A tyrosine sits on a strand of our target, a bacterial nuclear transport factor 2 family protein, offering both a ring to lean on and a hydroxyl for hydrogen bonding. The site around it mixes greasy and acidic side chains, and a 91-residue minibinder lies across it.

The target sequence: MEKVEAYNKAWRLGVESNDFSLVDEIYHPDFKAVDAVSGVEVNIDAFKEALHTLKDSIIVTPAEALIENEDLLKAHRYNRYKEADIFNSVTVSLFYKDGKIINQETIFEELDYDPSQGRDWNWEDYE

The starting binder: KRMRLADFMEEKAEELGISTEGVKKIVSESNNFISTQLFIVLNKLEKNPDKEKVKKLIEKLQEDLEKFEKGEITPQELFEKLQKIAQELEQ

Predicted starting complex, target first:
């Protein structure tokens, strides 16, 4: 839980305040993410740009830890596109070196349903 | 009833006069980083008030999508070209 809480806090600060100081703290300077399907590699600046550009178009839930240990955080969240009823399940695997995130693998799955239905949360909680 | 991401992005591309063939290929291949970067570009094109810049960059985007569709550039090369277009649209 400690790692997932730091991850969520860092990106929420980015969303709410355009302040990436906590992102810069928890990520290794050599960080790279790889799309397992295409092999495309991106750096942390690509994720910051995506957040900054898309915060008004996509709602992202806090991540929940599936696996958490010294070397790995595997976590799950949902995305929604505001202009359409499009929902994604997102699983991230975050690999640590020297206590910092150095690699990420992401799996996206487009859902046939709204994952908030019948739950105690709604998308407006995370805008 | 449920709209797919591919359909949504194709609608945005069509509204801008961009061919939807490359958009469909990108999204159908479950290529999240490229799909996200393309969505960023489409949003920036839609919102940028400089019509001459937008027209020029739509032409550039169309060319890049056609090359990708034909296999003339790699996924990494397409991603980088989309980043450059997004940077040119930054105000």
């Amino acid at each position: 839980m400690e790692k997932v809480e730091a991850y969520n806090k860092a990106w929420r600060l980015g969303v709410e305040s355009n302040d990436f100081s906590l992102v810069d703290e928890i990520y290794h300077p050599d960080f790279k993410a790889v799309d397992a399907v295409s092999g495309v590699e991106v750096n942390i600046d690509a994720f910051k740009e995506a957040l900054h550009t898309l915060k008004d178009s996509i709602i992202v839930t806090p991540a929940e830890a599936l696996i958490e240990n010294e070397d790995l955080l595997k976590a799950h969240r949902y995305n929604r596109y505001k202009e359409a009823d499009i929902f994604n399940s997102v699983t991230v695997s975050l690999f640590y070196k020297d206590g910092k995130i150095i690699n990420q693998e992401t799996i996206f799955e487009e859902l046939d349903y709204d994952p908030s239905q019948g739950r105690d949360w709604n998308w407006e909680d995370y805008e | 009833k449920r709209m797919r991401l591919a359909d949504f992005m194709e609608e945005k591309a069509e509204e801008l006069g961009i061919s939807t063939e490359g958009v469909k290929k990108i999204v159908s291949e479950s290529n999240n980083f490229i799909s996200t970067q393309l969505f960023i570009v489409l949003n920036k094109l839609e919102k940028n008030p400089d019509k001459e810049k937008v027209k020029k960059l739509i032409e550039k985007l169309q060319e890049d999508l056609e090359k990708f569709e034909k296999g003339e550039i790699t996924p990494q090369e397409l991603f980088e070209k989309l980043q450059k277009i997004a940077q040119e649209l930054e105000q």

Every structure and binding outcome here is a computer prediction, with nothing measured. Each variant is built on, and compared with, the best design so far, called the parent sequence. Substitutions are always in the binder.

## Two tyrosines

What's the verdict on Asn32Tyr with Ile40Tyr? Unfavourable, with weaker predicted binding. In the loop, Tyr32 keeps touching target Phe108 but loses a backbone hydrogen bond to Asp35. On helix 3, Ile40 rests against target Ala50, Thr53 and Leu54, whereas tyrosine keeps only Thr53, perhaps because its ring fits that surface poorly.

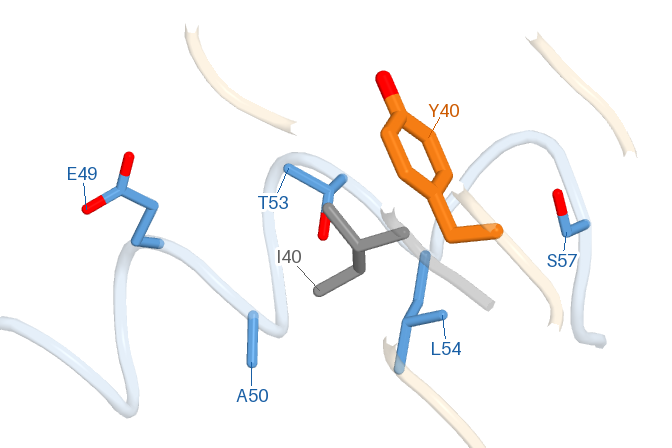
Ile40Tyr, with the old side chain in gray, the new in orange, and target residues including Ala50, Thr53 and Leu54 in blue. In every panel, a dashed line is a polar contact in that particular model; a bond that most other predictions lack is treated as absent in the text.

## Lysine in, lysine out

Would Glu11Lys and Lys44Leu strengthen the binder's grip? Yes, predicted binding strengthens, and both join the parent sequence. Position 11, on helix 1, has no lasting target contact either way. Leu44, on helix 3, meets target Thr53 as the lysine does, and may better suit its methyl group. Binder Phe33 and Phe39 also reach target Thr106 and Ser57, respectively, though neither substitution can claim the gain alone.

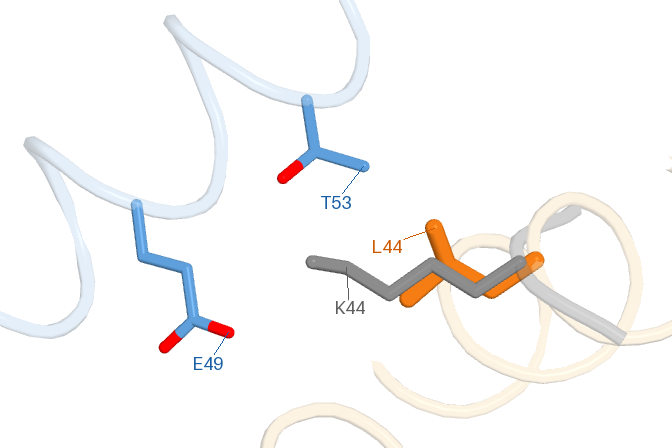
Lys44Leu beside target Glu49 and Thr53.

## Rings for positive charges

How do Arg4Tyr and Lys47Phe affect complex formation? It is predicted to be disfavoured. Tyr4, in the opening loop, still lies against target Glu110 but cannot replace arginine's salt bridge, a plausible cost. On helix 3, Lys47 only grazes target Thr53, and phenylalanine finds no steady partner.

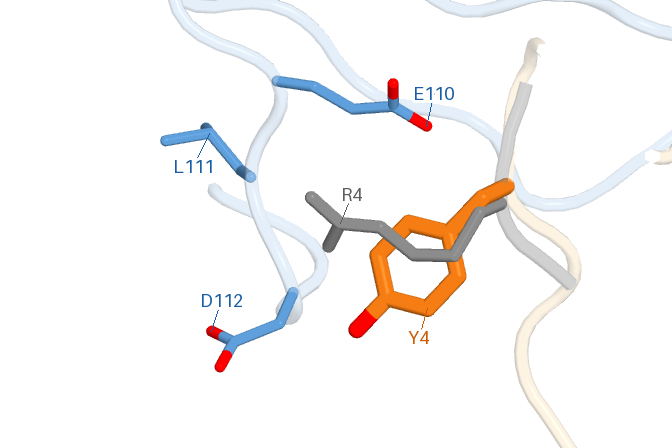
Arg4Tyr near target Glu110, Leu111 and Asp112.

## Phenylalanines 8 and 33

What's the verdict on Phe8Glu with Phe33Leu? Strongly unfavourable: predicted binding is far weaker. Phe8, on helix 1, covers target Glu83, Ala84 and Ile86, while glutamate merely brushes Ile86 and brings negative charge to an acidic patch. Phe33, on helix 3, nestles among target Ala33, Val34, Asp35, Val40, Val42, Phe47, Thr106 and Phe108. The smaller leucine retains only Val42 and Phe47.

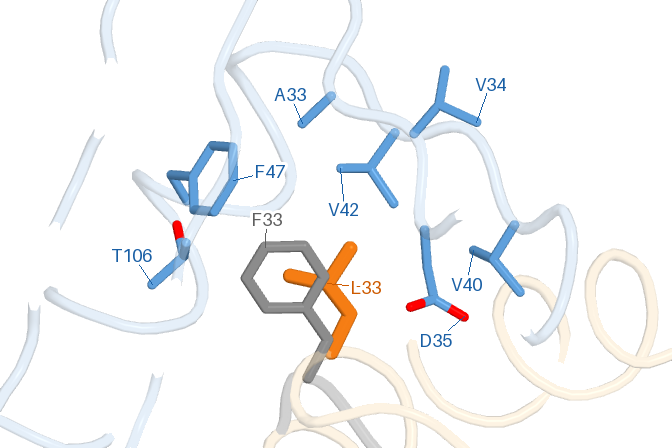
Phe33Leu among target residues including Asp35, Val42, Phe47 and Thr106.

## Isoleucine at 32, phenylalanine at 44

Would Asn32Ile and Leu44Phe tighten the grip? No, the modelled grip weakens. Ile32 settles against target Phe108, but Phe44 finds nothing beyond target Thr53, which leucine already reaches. Binder Phe33 and Phe39 lose target Thr106 and Ser57, suggesting a disturbed fit elsewhere.

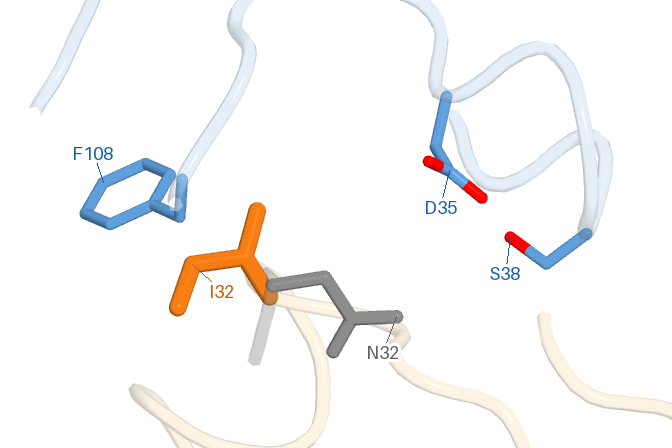
Asn32Ile beside target Asp35, Ser38 and Phe108.

## Aspartate at 2, leucine at 33

What happens to complex formation with Arg2Asp and Phe33Leu? It is predicted to be disfavoured. Arg2, in the opening loop, hydrogen-bonds to the backbone of target Asp85 and touches Phe87 and Asp112. Aspartate loses all of this, possibly repelled by those acids. Leu33 again appears to underfill its pocket, reaching only target Asp35, Val42 and Phe47.

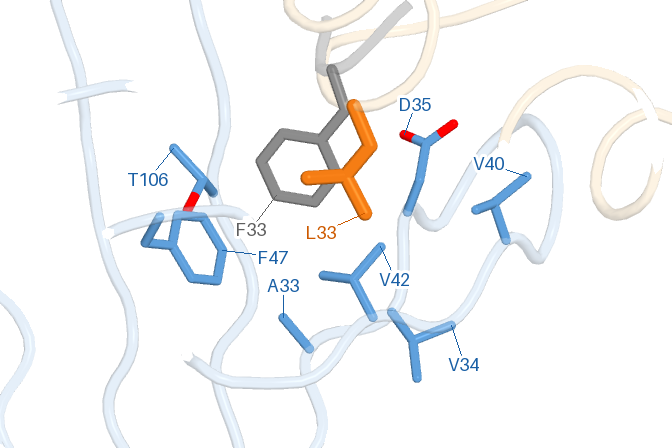
Phe33Leu with target residues including Val34, Asp35, Val42 and Phe47.

## Two isoleucines

What's the verdict on Phe8Ile with Asn32Ile? Unfavourable, with weaker computed binding. Ile8 keeps target Glu83 and Ile86 but loses Ala84, hinting that a greasy side chain needs a ring's breadth here. Ile32 again meets target Phe108, while binder Phe39 slips away from target Ser57 and Ile58.

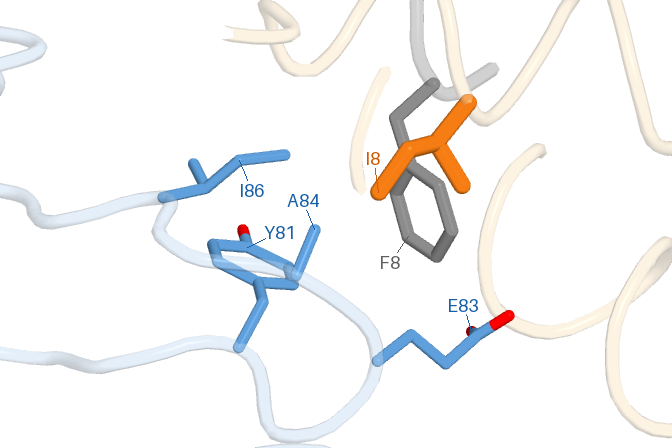
Phe8Ile against target Tyr81, Glu83, Ala84 and Ile86.

## Changing charges at 2 and 76

Would Arg2Glu and Gln76Lys strengthen binding? No, they are predicted to weaken it. Glu2 keeps just a glancing contact with target Asp112, again suggesting that an acid is unwelcome here. On helix 5, Gln76 hydrogen-bonds to the backbone of target Glu41, whereas lysine only skims Ser38, Gly39 and Val40.

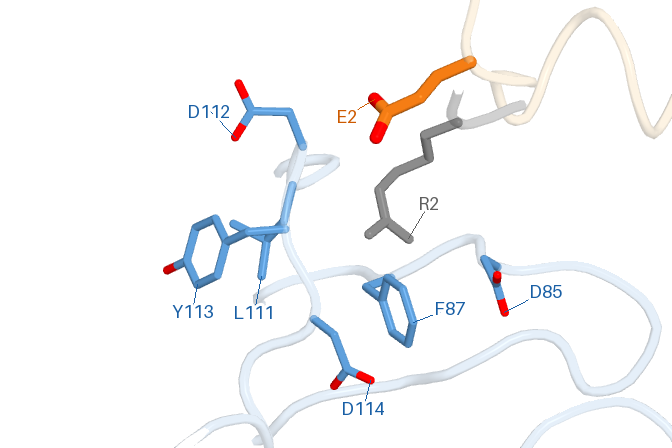
Arg2Glu near target residues including Asp85, Phe87 and Asp112.

## Asparagines 32 and 43

How does the complex fare with Asn32Phe and Asn43Asp? Its formation is predicted to be disfavoured. Phe32 reaches target Thr106 and Phe108, but binder Phe33 loses Thr106, as if the rings compete. Asp43, on helix 3, gains a hydrogen bond to target Ser57 yet sits near Glu83, where repulsion may outweigh it.

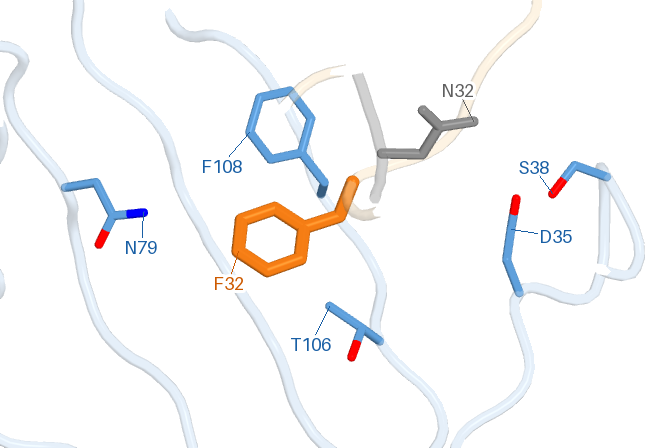
Asn32Phe beside target residues including Thr106 and Phe108.

## Near the amino terminus

What's the verdict on Arg2Tyr with Leu5Met? Unfavourable: predicted binding drops. Tyr2 spreads over target Asp85, Phe87, Asp112 and Tyr113 but lacks arginine's hydrogen bond. Met5, on helix 1, preserves leucine's contacts with target Tyr81, Ile86 and Glu110. Binder Arg4 loses its salt bridge to target Glu110, so polar losses may outweigh the extra packing.

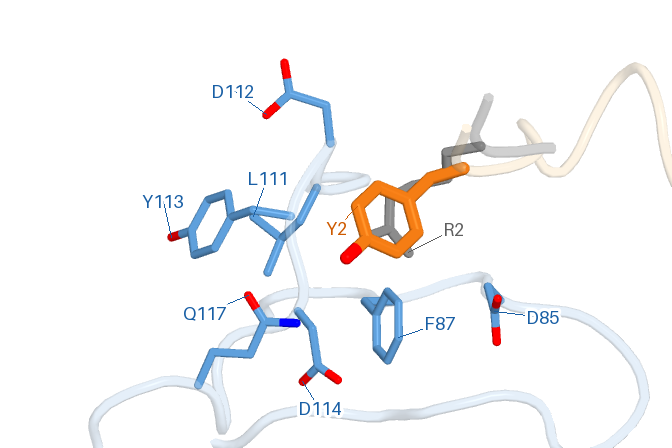
Arg2Tyr with target residues including Asp85, Phe87, Asp112 and Tyr113.

## Glycine at 30, leucine at 43

Would Ser30Gly and Asn43Leu improve the grip? Yes, modelled binding strengthens, and both are carried forward. Their own contacts don't explain why: position 30 stays off the target, and Leu43, like asparagine, only grazes target Leu54 and Ser57. Glycine may let the loop settle differently, since nearby binder Phe33 gains a backbone hydrogen bond to target Asp35, and binder Ile34 meets target Ser38.

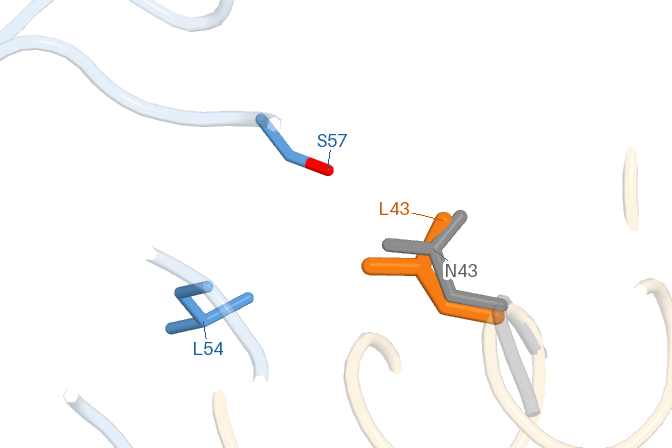
Asn43Leu beside target Leu54 and Ser57.

## Asparagine at 5, aspartate at 31

What do Leu5Asn and Asn31Asp do to complex formation? It is predicted to be strongly disfavoured. Asn5 trades leucine's packing on target Tyr81 and Ile86 for hydrogen bonds to Tyr81, Asn88 and Glu110, which may not repay the cost of shedding water. In the loop, Asp31 leaves target Asn88 and Phe108, bonding to Ser38 but landing beside the like charge of Asp35. Binder Phe33 also loses its new backbone bond.

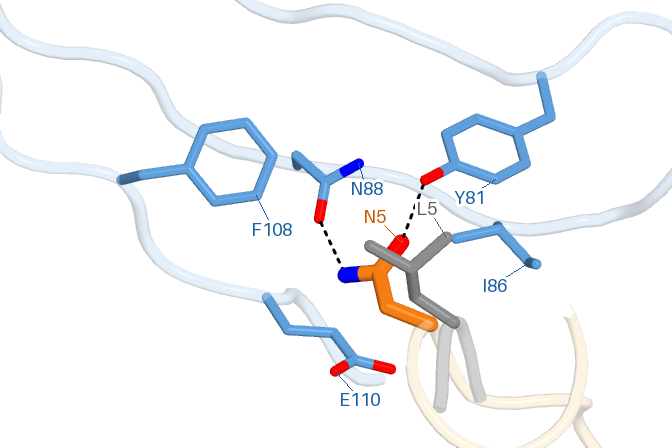
Leu5Asn among target Tyr81, Ile86, Asn88, Phe108 and Glu110.

## Both ends of the chain

What's the verdict on Leu5Phe with Glu90Arg? Favourable: predicted binding improves, and both enter the parent sequence. Phe5 keeps the backbone hydrogen bond to target Glu110 and offers Tyr81 and Ile86 a broader nonpolar face. On helix 5, Arg90 retains a hydrogen bond to target Thr53 and adds a salt bridge with Glu49. Either could contribute, as could a new hydrogen bond from binder Asn31 to target Tyr81.

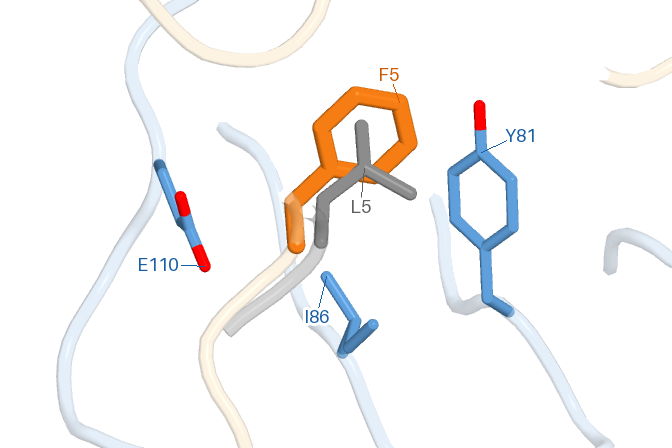
Leu5Phe against target Tyr81, Ile86 and Glu110.

## One carbon longer

Would Asp7Glu and Asn32Gln strengthen the hold? No, it is predicted to loosen. Position 7, on helix 1, stays clear of the target. Gln32 leans on target Phe108 but gives up light contacts with Asp35, Val37 and Ser38. Binder Asn31 loses target Tyr81 and Phe108, suggesting that the longer neighbour shifts the loop.

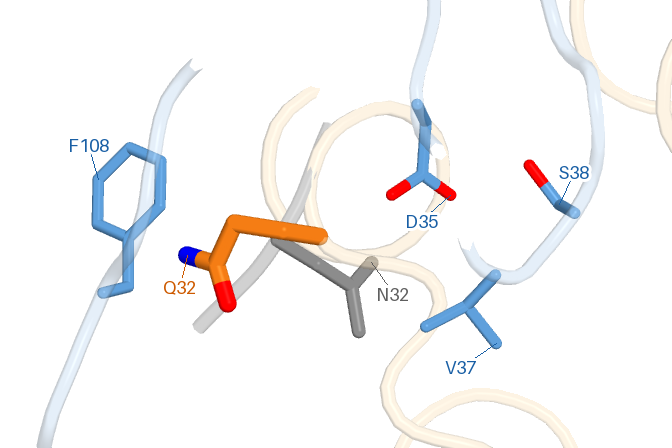
Asn32Gln near target Asp35, Val37, Ser38 and Phe108.

## Along helix 1

How do Phe8Trp and Glu15Lys affect complex formation? They are predicted to leave it about the same, so the parent sequence stays. Trp8 keeps target Glu83, Ala84 and Ile86 and adds Tyr81, while position 15 has no steady contact before or after. A larger ring seems tolerated, without evident benefit.

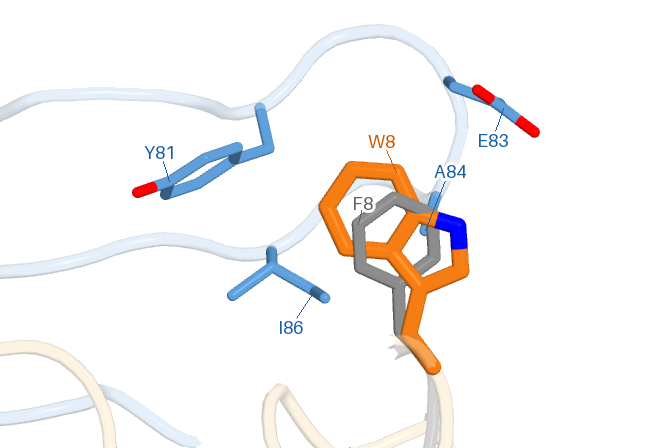
Phe8Trp against target Tyr81, Glu83, Ala84 and Ile86.

## Glutamine at 32, leucine at 39

What's the verdict on Asn32Gln with Phe39Leu? Unfavourable, with weaker binding expected. Phe39, on helix 3, spans target Leu54, Ser57, Ile58 and Tyr81, while leucine reaches only Leu54 and Tyr81. Gln32 again comes with the loss of binder Asn31's bond to target Tyr81, so either substitution could be responsible.

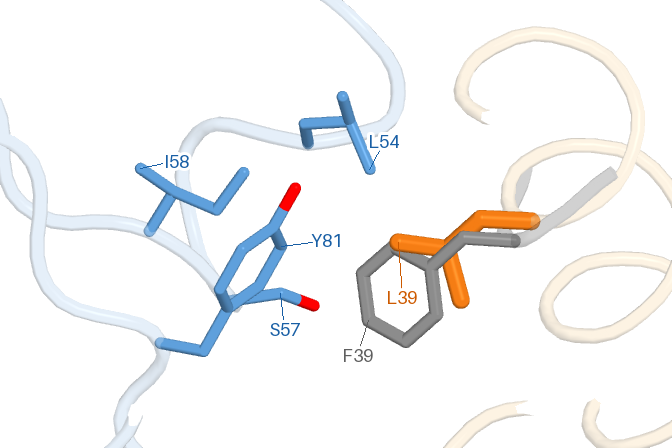
Phe39Leu among target Leu54, Ser57, Ile58 and Tyr81.

## Either side of binder Phe33

Would Asn32Tyr and Ile34Tyr strengthen the grip? No, the predicted grip is far weaker. Tyr32 touches only target Phe108, and Tyr34, on helix 3, keeps target Val40 but loses Ser38. Binder Asn31 moves from target Tyr81 and Phe108 to Asp35 and Ser38. The rings may crowd this stretch, though the contacts don't fully explain so large a drop.

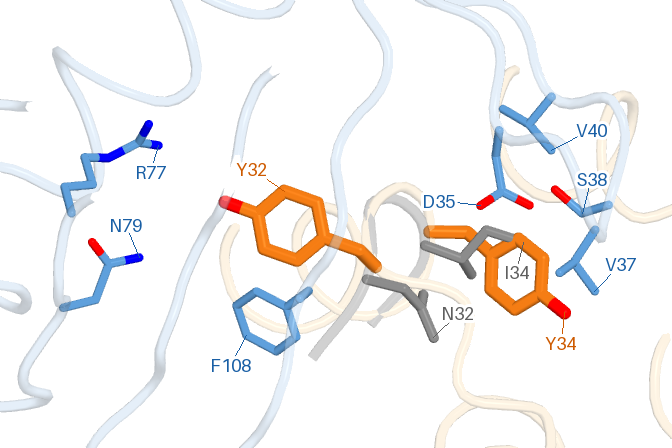
Asn32Tyr and Ile34Tyr near target residues including Ser38, Val40 and Phe108.

## Phenylalanines 8 and 79

What happens to complex formation with Phe8Gln and Phe79Leu? It is predicted to be disfavoured. Gln8 hydrogen-bonds to target Glu83 and keeps Ile86 but loses Ala84. On helix 5, Phe79 rests on target Val40 and Val42, which leucine scarcely reaches. Both changes probably leave nonpolar surface less well covered.

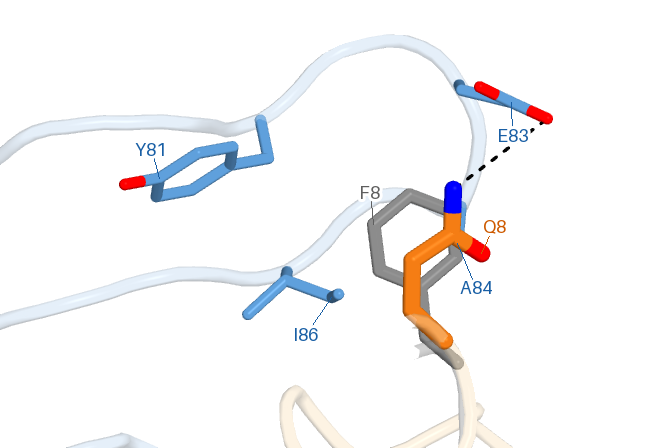
Phe8Gln beside target Tyr81, Glu83, Ala84 and Ile86.

## What this target wants

The best design carries Glu11Lys, Lys44Leu, Ser30Gly, Asn43Leu, Leu5Phe and Glu90Arg. It is predicted to bind far better than the start, with a confidently modelled interface.

Its sequence: KRMRFADFMEKKAEELGISTEGVKKIVSEGNNFISTQLFIVLLLLEKNPDKEKVKKLIEKLQEDLEKFEKGEITPQELFEKLQKIAQELRQ

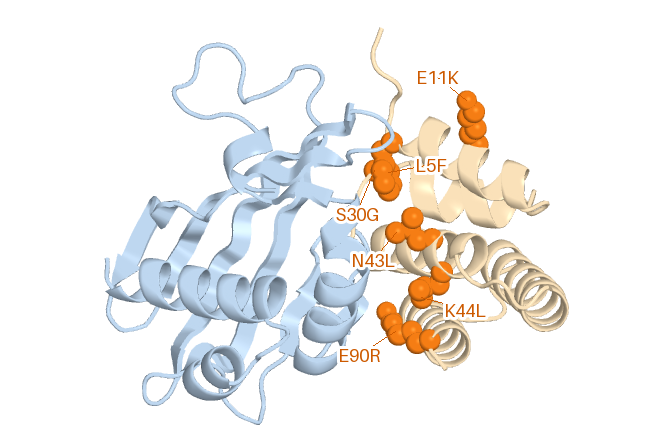
The whole final complex, with the target in pale blue, the binder in pale orange, and side chains that differ from the start as orange spheres.

Because substitutions come in pairs, lessons about single positions are inferences. The predictions favour an aromatic binder face: Phe33 in the pocket around target Val42 and Phe47, Phe5 and Phe39 against target Tyr81, a ring at 8 over target Ala84 and Ile86, and Phe79 on target Val40 and Val42. Aliphatic side chains at binder positions 34, 40 and 44 complete the packing.

Around that face, they favour positive charges that answer the target's acids, with binder Arg4, Lys12 and Arg90 meeting target Glu110, Glu83 and Glu49, respectively. They also favour keeping binder Arg2, Gln76 for its bond to the target backbone, and a compact loop of Gly30, Asn31 and Asn32.

The changes to avoid, as modelled, are swapping the binder's interface rings for smaller side chains, enlarging position 32, and putting acids at 2, 8, 31 or 43. Variants that trade nonpolar packing for new hydrogen bonds also come out behind.